Client: The target is the ribonuclease VapC from the Terrabacteria group, possibly just one domain of it: MWRHSSARRRGRVHPGGARVQERFLNDYVVVDASLAFKWLVTEVHTDEANNLGRLWNSRGIRVAAPYLMPVELTNALHQRVVRGELTVAAATRRLESLLSSGLELHQPPHIYGRAMALARKLGQGATYDAHYLALAETLGCELWTADGRFYRAVHPVVERVRWVGETAARG

The starting design is a 77-residue minibinder: MPPSAGLYHMILLNQMREADDPDDFDRLKEELREFASENSAEISDELRSRIDRIFAMDRGDLRGMSEDAFLELLAAQ

This is the structural model for those sequences.
């Protein structure tokens, strides 16, 4: 589950400087829980994830996710709580901060069946990652993940799947 | 305001807290100042108040802040 088109269609060519008035078109990226987690808990690739967030803000890109993302993110934070690395209060507030940040949750009904079709096509044993991909297809945009295994498995045939570790930028 | 501005604000606060280099902290603080200036008509009174509190802090203040106090800053919208 996530959405939408890079460079989609409100992006008309402008006479003169009119492009400034159209900066905030419906360009999207989809992020999964593995990437969103990097914003909430400092670990490997957090710098790259932060740089992507800065870039997307500067370009007026809308960040989207399916309903599955908060569920997976809650579980990842809870594992840190169980390990004693975060308190319940800290995990809860970090999650709420992200969910109130303007990140968009999109869940069009057709993505469930599409996720099953994608998982079958790509030889995936579960549909969780495919929900994110189905949304990115729907929105015509990239899916950014911090899961290198998923990326390596699907990027050769699904170029819209991008990995946080492929960015060369260092803050 | 850009549609990802709230996410950007959250990211900036986290980066400022984690900054090891005082020059990076000062740069991030200036980014926050520019954000506040560019969006001054659109920022809620609550968010403006929290940004003003951050401007009064140095790097040691933010890094030494309790988790509960930092969570209070992250709750700003």
């Amino acid at each position: 589950m996530w959405r939408h088109s890079s460079a989609r269609r409100r992006g008309r060519v402008h006479p003169g400087g009119a492009r400034v008035q159209e900066r905030f078109l419906n360009d999207y990226v989809v992020v999964d829980a593995s990437l969103a987690f990097k914003w909430l808990v400092t670990e490997v690739h957090t710098d790259e994830a932060n740089n992507l967030g800065r870039l997307w803000n500067s370009r007026g890109i809308r960040v989207a996710a399916p309903y599955l993302m908060p569920v997976e993110l809650t579980n990842a934070l809870h594992q840190r709580v169980v390990r004693g690395e975060l308190t319940v209060a800290a995990a809860t507030r970090r999650l709420e901060s992200l969910l109130s940040s303007g990140l968009e949750l999109h869940q069009p009904p057709h993505i469930y069946g599409r996720a099953m079709a994608l998982a079958r096509k790509l030889g995936q044993g579960a549909t969780y990652d495919a929900h994110y991909l189905a949304l990115a297809e729907t929105l015509g945009c990239e899916l950014w993940t911090a899961d290198g295994r998923f990326y390596r498995a699907v990027h050769p045939v699904v170029e819209r799947v991008r990995w946080v570790g492929e960015t060369a930028a260092r803050g | 305001m850009p549609p990802s501005a709230g996410l950007y604000h959250m990211i900036l606060l986290n980066q400022m807290r984690e900054a090891d280099d005082p020059d990076d902290f000062d740069r991030l603080k200036e980014e926050l100042r520019e954000f506040a200036s560019e969006n001054s008509a659109e920022i809620s009174d609550e968010l403006r108040s929290r940004i003003d509190r951050i401007f009064a802090m140095d790097r040691g203040d933010l890094r030494g802040m309790s988790e509960d106090a930092f969570l209070e800053l992250l709750a700003a919208q």

Where does it sit?

Consultant: The binder's first helix lays Leu7, Met10 and Ile11 on a patch that includes target Trp39, Val63 and Leu98. On one side, binder Gln15 and Glu31 meet target Arg54. The binder's opening loop runs along target residues 57 to 62, and its last helix rests near target Ala90 and Arg93. Every structure and every effect on binding here is computed, not measured.

Client: Does Q15E in the binder leave binding intact?

Consultant: Yes, and it is predicted to improve it. Binder Gln15, in the first helix, rests against target Asn50 and hydrogen-bonds to target Arg54. Glu15 stays against that asparagine, adds a hydrogen bond to it and forms a salt bridge with the arginine. A negative charge with the same reach probably suits this positive neighbour. The variant becomes the baseline, the design that further substitutions build on.

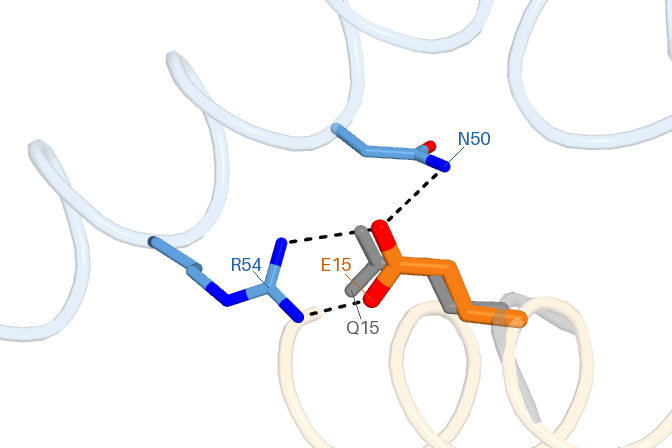
Q15E beside target Asn50 and Arg54, with the old side chain gray, the new one orange and target residues blue. Here and below, any dashes link polar atoms that lie close in one sampled model; the text follows the consensus of the predictions, so the two can differ.

Client: Explain how L7H changes binding.

Consultant: It severely erodes predicted binding. Binder Leu7 lies against target Trp39 and Val63, and its backbone hydrogen-bonds to that of target Ser101. With histidine, the binder has no reliable placement. My inference is that a polar ring fits this greasy spot poorly.

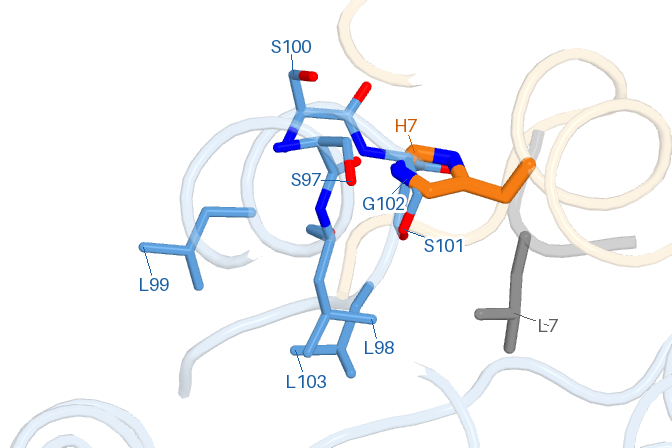
L7H laid onto the earlier pose, near target residues Ser97 to Leu103.

Client: Suppose I11V were present. Would this be a poorer binder?

Consultant: Yes, a far poorer one in the prediction. Binder Ile11 touches target Trp39 and Asn50, and so does Val11, while binder Met10 and Ala76 even gain contacts. The contacts therefore don't explain the drop. Valine is one carbon smaller and may fill the space less snugly.

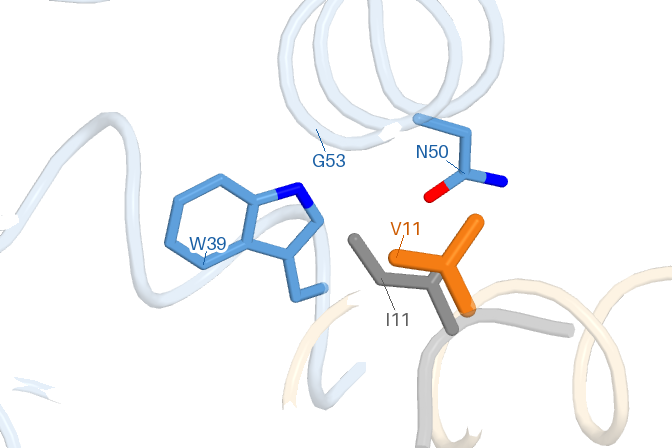
I11V with target Trp39, Asn50 and Gly53.

Client: Is S4G likely to be harmful to binding?

Consultant: Yes, it is predicted to be harmful. Binder Ser4, in the opening loop, leans on target Asn57 and hydrogen-bonds to the backbone of target Ile61. Glycine only grazes the asparagine, and binder Pro2 and Pro3 lose contacts too. Removing the side chain may leave the loop too loose.

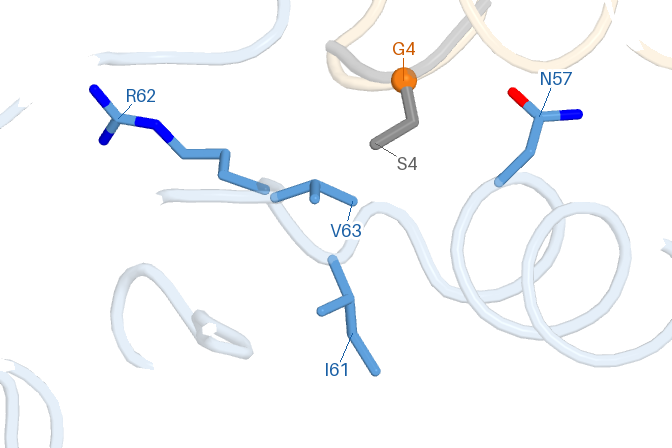
S4G near target Asn57, Ile61, Arg62 and Val63.

Client: Does S4L leave binding intact?

Consultant: Yes, and modelled binding improves. Binder Leu4 gives up serine's hydrogen bond but reaches target Trp56 and Val63 as well as Asn57. Nearby, binder Leu7 lets go of target Val63, and binder Asn14 gains a hydrogen bond to target Arg94. Covering nonpolar surface seems to be worth more than the lost bond. The baseline is now S4L+Q15E.

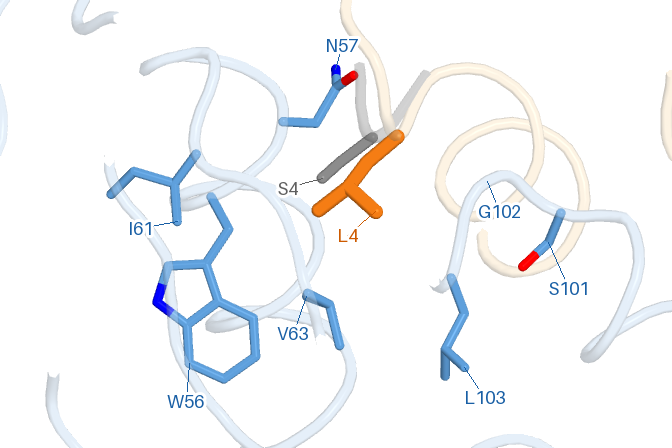
S4L among target Trp56, Asn57, Ile61 and Val63.

Client: Briefly, how does L4F change binding?

Consultant: It sharply weakens computed binding. Binder Phe4 keeps leucine's partners and adds target Trp39 and Gly53. However, the hydrogen bonds from binder Ala5 to target Asn57 and from binder Asn14 to target Arg94 disappear. The larger ring may nudge the first helix out of position, so touching more of the target need not help.

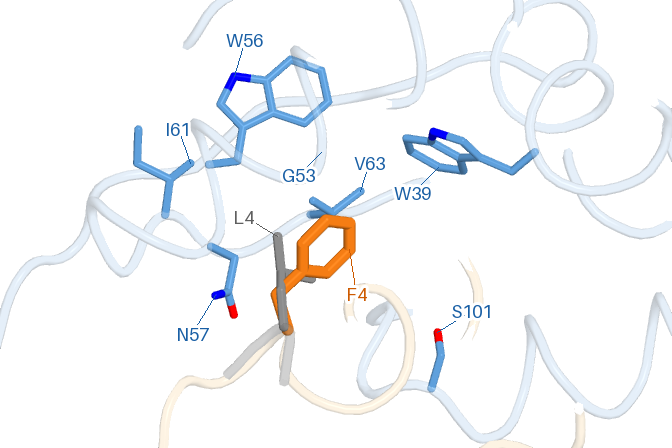
L4F with target Trp39, Gly53, Trp56, Asn57 and Val63.

Client: Suppose P2S+L12Y were present. Would binding be poorer?

Consultant: Yes, it is expected to be poorer. Binder Pro2 rests on target Asn57, whereas Ser2 finds no lasting partner. Binder Tyr12 presses against target Arg54, which Leu12 only brushes, and binder Glu31 loses its salt bridge to that arginine. A floppier loop or crowding around the arginine could be responsible, but the pair doesn't separate them.

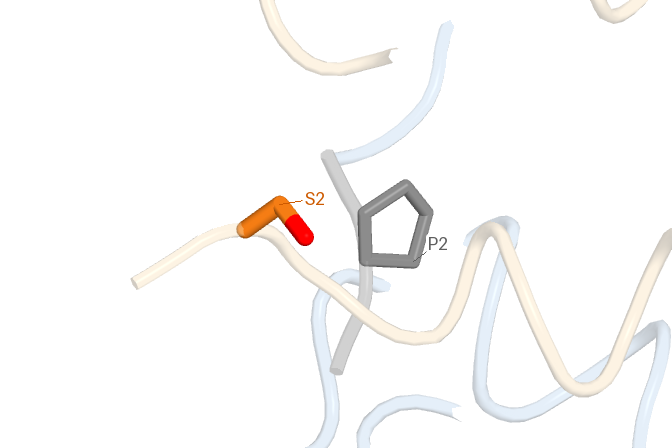
P2S, with the old binder laid onto the new pose and no target residue close enough to draw.

Client: Is A75S+A76Q likely to harm binding?

Consultant: No, the prediction is neutral. Both sit in the binder's tail. Ser75 skims target Ser97 just as alanine does. Gln76 settles against target Ser97, Ser100 and Ser101, where Ala76 hardly reaches the latter two. The added contact brings no clear net gain, so the baseline stays.

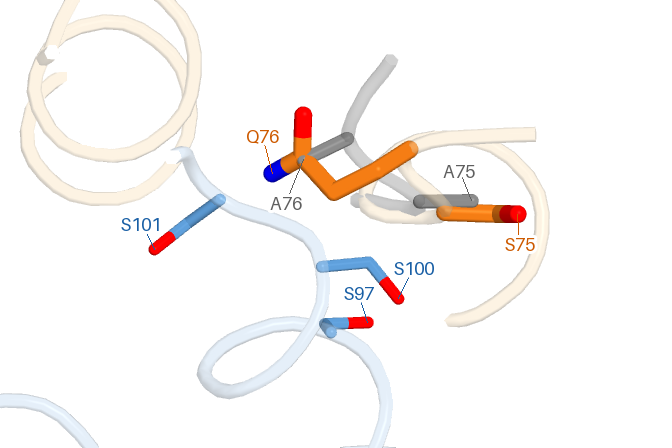
A75S+A76Q beside target Ser97, Ser100 and Ser101.

Client: Does I11S leave binding intact?

Consultant: No, it badly impairs predicted binding. In the baseline, binder Ile11 fits against target Trp39, Asn50 and Gly53. The serine variant cannot be placed with confidence. Together with the valine result, this suggests that the position needs isoleucine's nonpolar bulk.

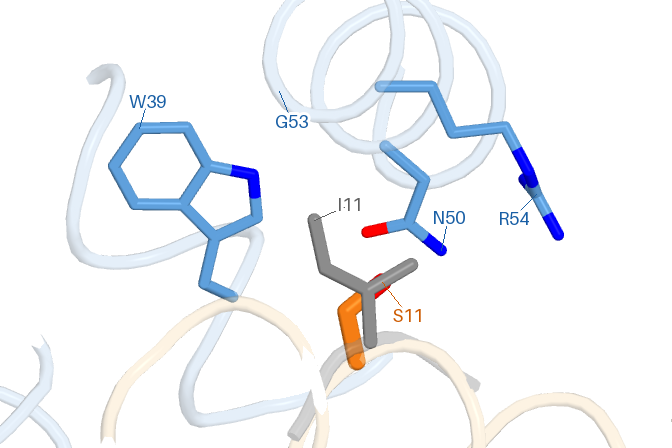
I11S laid onto the earlier pose, with target Trp39, Asn50, Gly53 and Arg54.

Client: What does E31Y+A75R do to binding?

Consultant: It greatly erodes modelled binding. Binder Glu31, in the second helix, forms a salt bridge with target Arg54, while Tyr31 holds no stable contact. Binder Arg75, like alanine, only skims target Ser97, and binder Ala5 and Asn14 lose hydrogen bonds to target Asn57 and Arg94. The missing bridge is a plausible cause, though added positive charge near an arginine-rich site could also matter.

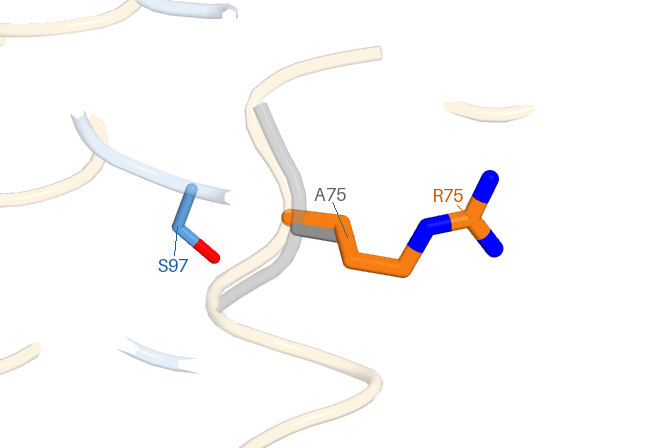
A75R beside target Ser97.

Client: Suppose M65I+A76P were present. Would the design become a poorer binder?

Consultant: No, a better one by prediction. Binder residue 65, in a loop, makes no steady contact as either methionine or isoleucine. Binder Pro76 lies against target Ser97 and Ser101, replacing alanine's glancing touch. Binder Arg17 and Arg27 also no longer sit close to target Arg94 and Arg54, respectively. A stiffer tail and less repulsion may help, but neither substitution can take the credit alone. Both join the baseline.

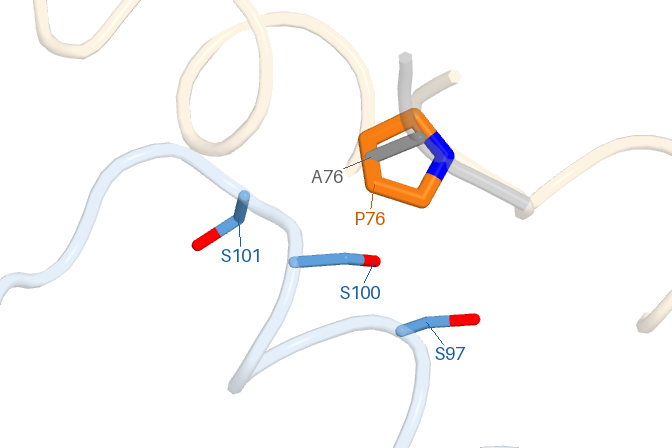
A76P with target Ser97, Ser100 and Ser101.

Client: Is I11Q+F70T likely to be harmful?

Consultant: Yes, it is predicted to be very harmful. Binder Ile11 sits against target Trp39, while Phe70, in the binder's last helix, merely brushes target Arg94. The variant has no dependable pose. A polar residue at 11 fits the earlier losses there, although removing the phenylalanine might also disturb the binder's own fold.

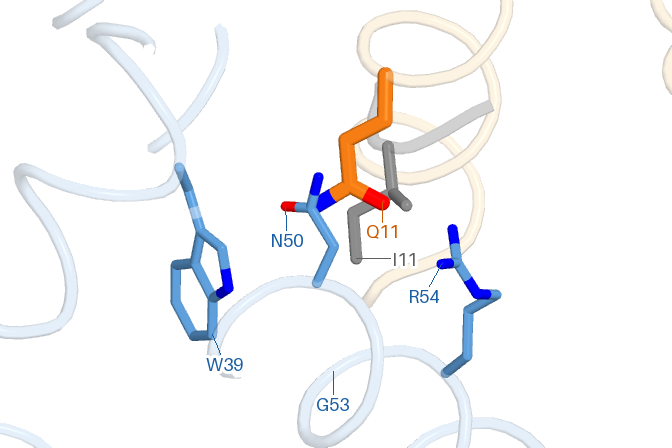
I11Q with target Trp39, Asn50, Gly53 and Arg54.

Client: Does binding stay intact with L4W+E31Y?

Consultant: No, computed binding is heavily impaired. The baseline has binder Leu4 against target Trp56, Asn57 and Val63, and binder Glu31 paired with target Arg54. The variant's placement is too uncertain to read new contacts. Tryptophan may be too bulky, as phenylalanine seems to be, but the acid is removed at the same time.

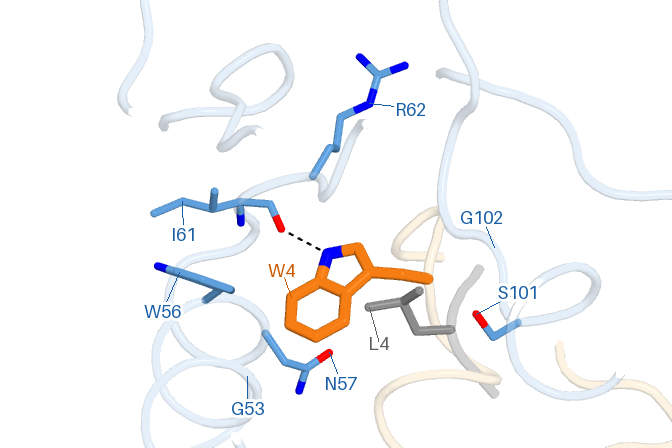
L4W near target Gly53, Trp56, Asn57 and Ile61.

Client: Explain briefly how L7Q changes binding.

Consultant: It cuts predicted binding steeply. Binder Leu7 touches target Trp39 and shares a backbone hydrogen bond with target Ser101, and with glutamine no convincing arrangement emerges. Glutamine has the same backbone groups, so the likely problem, as with histidine, is a polar side chain in a hydrophobic place.

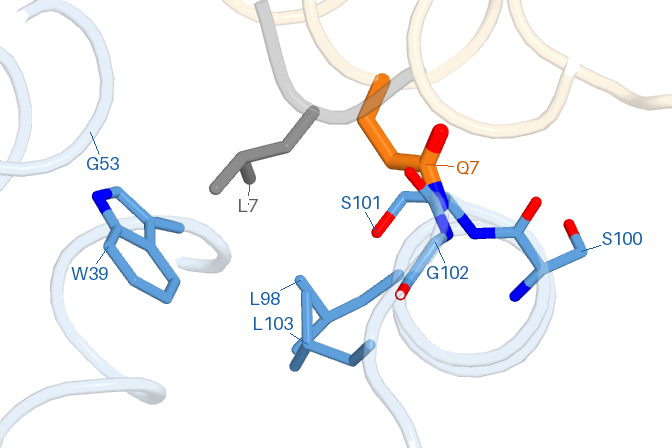
L7Q laid onto the earlier pose, near target Trp39, Leu98 and Ser101.

Client: Suppose the binder carried E15D+A75K. Would it bind more poorly?

Consultant: Yes, far more poorly in the prediction. Binder Asp15 keeps the hydrogen bond to target Asn50 and the salt bridge with target Arg54, but no longer nestles against the asparagine. Binder Lys75 only grazes target Ser97, and binder Ala5 loses its hydrogen bond to target Asn57. The shorter acid may fit less well, or a positive residue at 75 may be unwelcome, as with the arginine earlier. Neither is isolated.

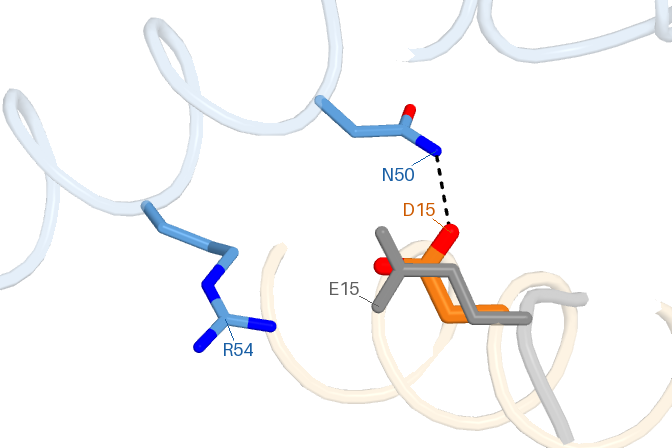
E15D beside target Asn50 and Arg54.

Client: Is E42D likely to hurt binding?

Consultant: No, it is expected to be neutral. Binder residue 42 lies in a loop and has no persistent target contact with either side chain. The charge is also unchanged, so there is probably little to disturb. The baseline keeps Glu42.

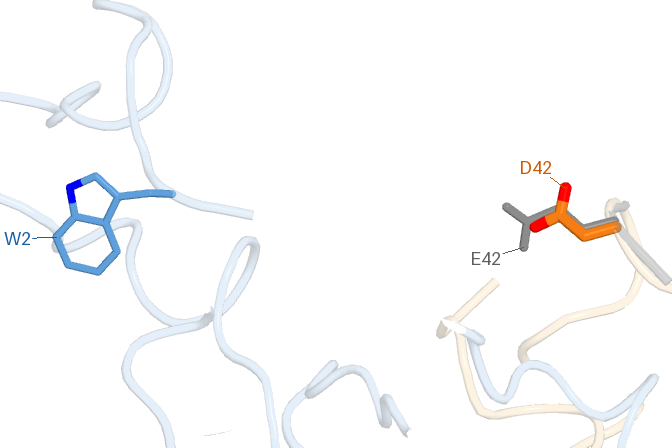
E42D with target Trp2.

Client: Does L4E leave binding intact?

Consultant: No, it strongly impairs modelled binding. Binder Glu4 touches target Asn57 and Gly60 but abandons leucine's partners Trp56 and Val63. Binder Pro3 shifts from target Gly60 and Arg62 to Gly102, and binder Gly6 loses its backbone hydrogen bond with target Ser101. A carboxylate presumably avoids the nonpolar patch and draws the loop out of place.

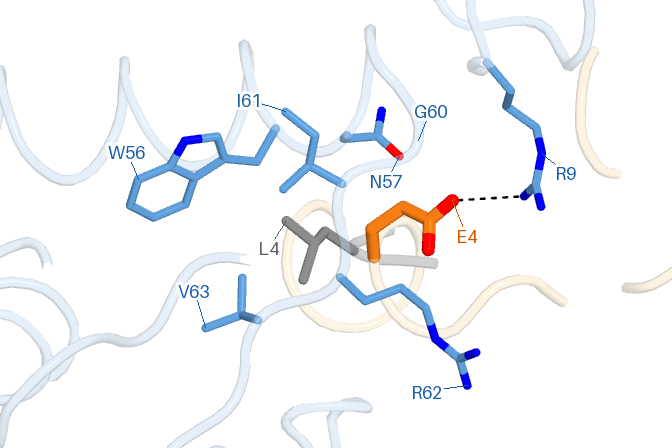
L4E among target Trp56, Asn57, Gly60, Arg62 and Val63.

Client: Which design comes out best overall?

Consultant: The one carrying S4L+Q15E+M65I+A76P, which is predicted to bind far better than the start and has a confidently modelled interface: MPPLAGLYHMILLNEMREADDPDDFDRLKEELREFASENSAEISDELRSRIDRIFAMDRGDLRGISEDAFLELLAPQ

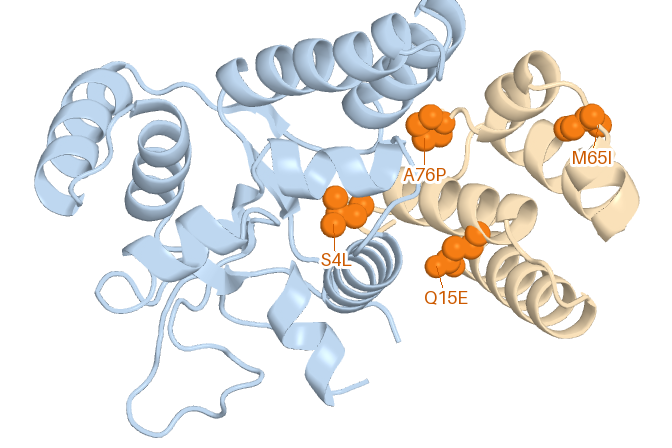
The whole final complex, with the target pale blue, the binder pale orange and side chains that differ from the start as orange spheres.

Client: What does this target want from a binder?

Consultant: The predictions favor a closely fitted aliphatic core: binder Leu4 against target Trp56 and Val63, with binder Leu7 and Ile11 against target Trp39. They disfavor glycine, an acid or a large ring at 4, polar residues at 7, and smaller or polar ones at 11, where even valine is costly.

Beside that core, they favor acids facing target Arg54. The case for binder Glu15 is direct, while the case for keeping Glu31, and for avoiding aspartate at 15 or a positive charge at 75, rests on paired substitutions. Binder Ile65 and Pro76 are likewise favored only as a pair. It also looks prudent to preserve the first helix's hydrogen bonds to target Asn57, Arg94 and Ser101, since several variants with weaker predicted binding lose one or more of them.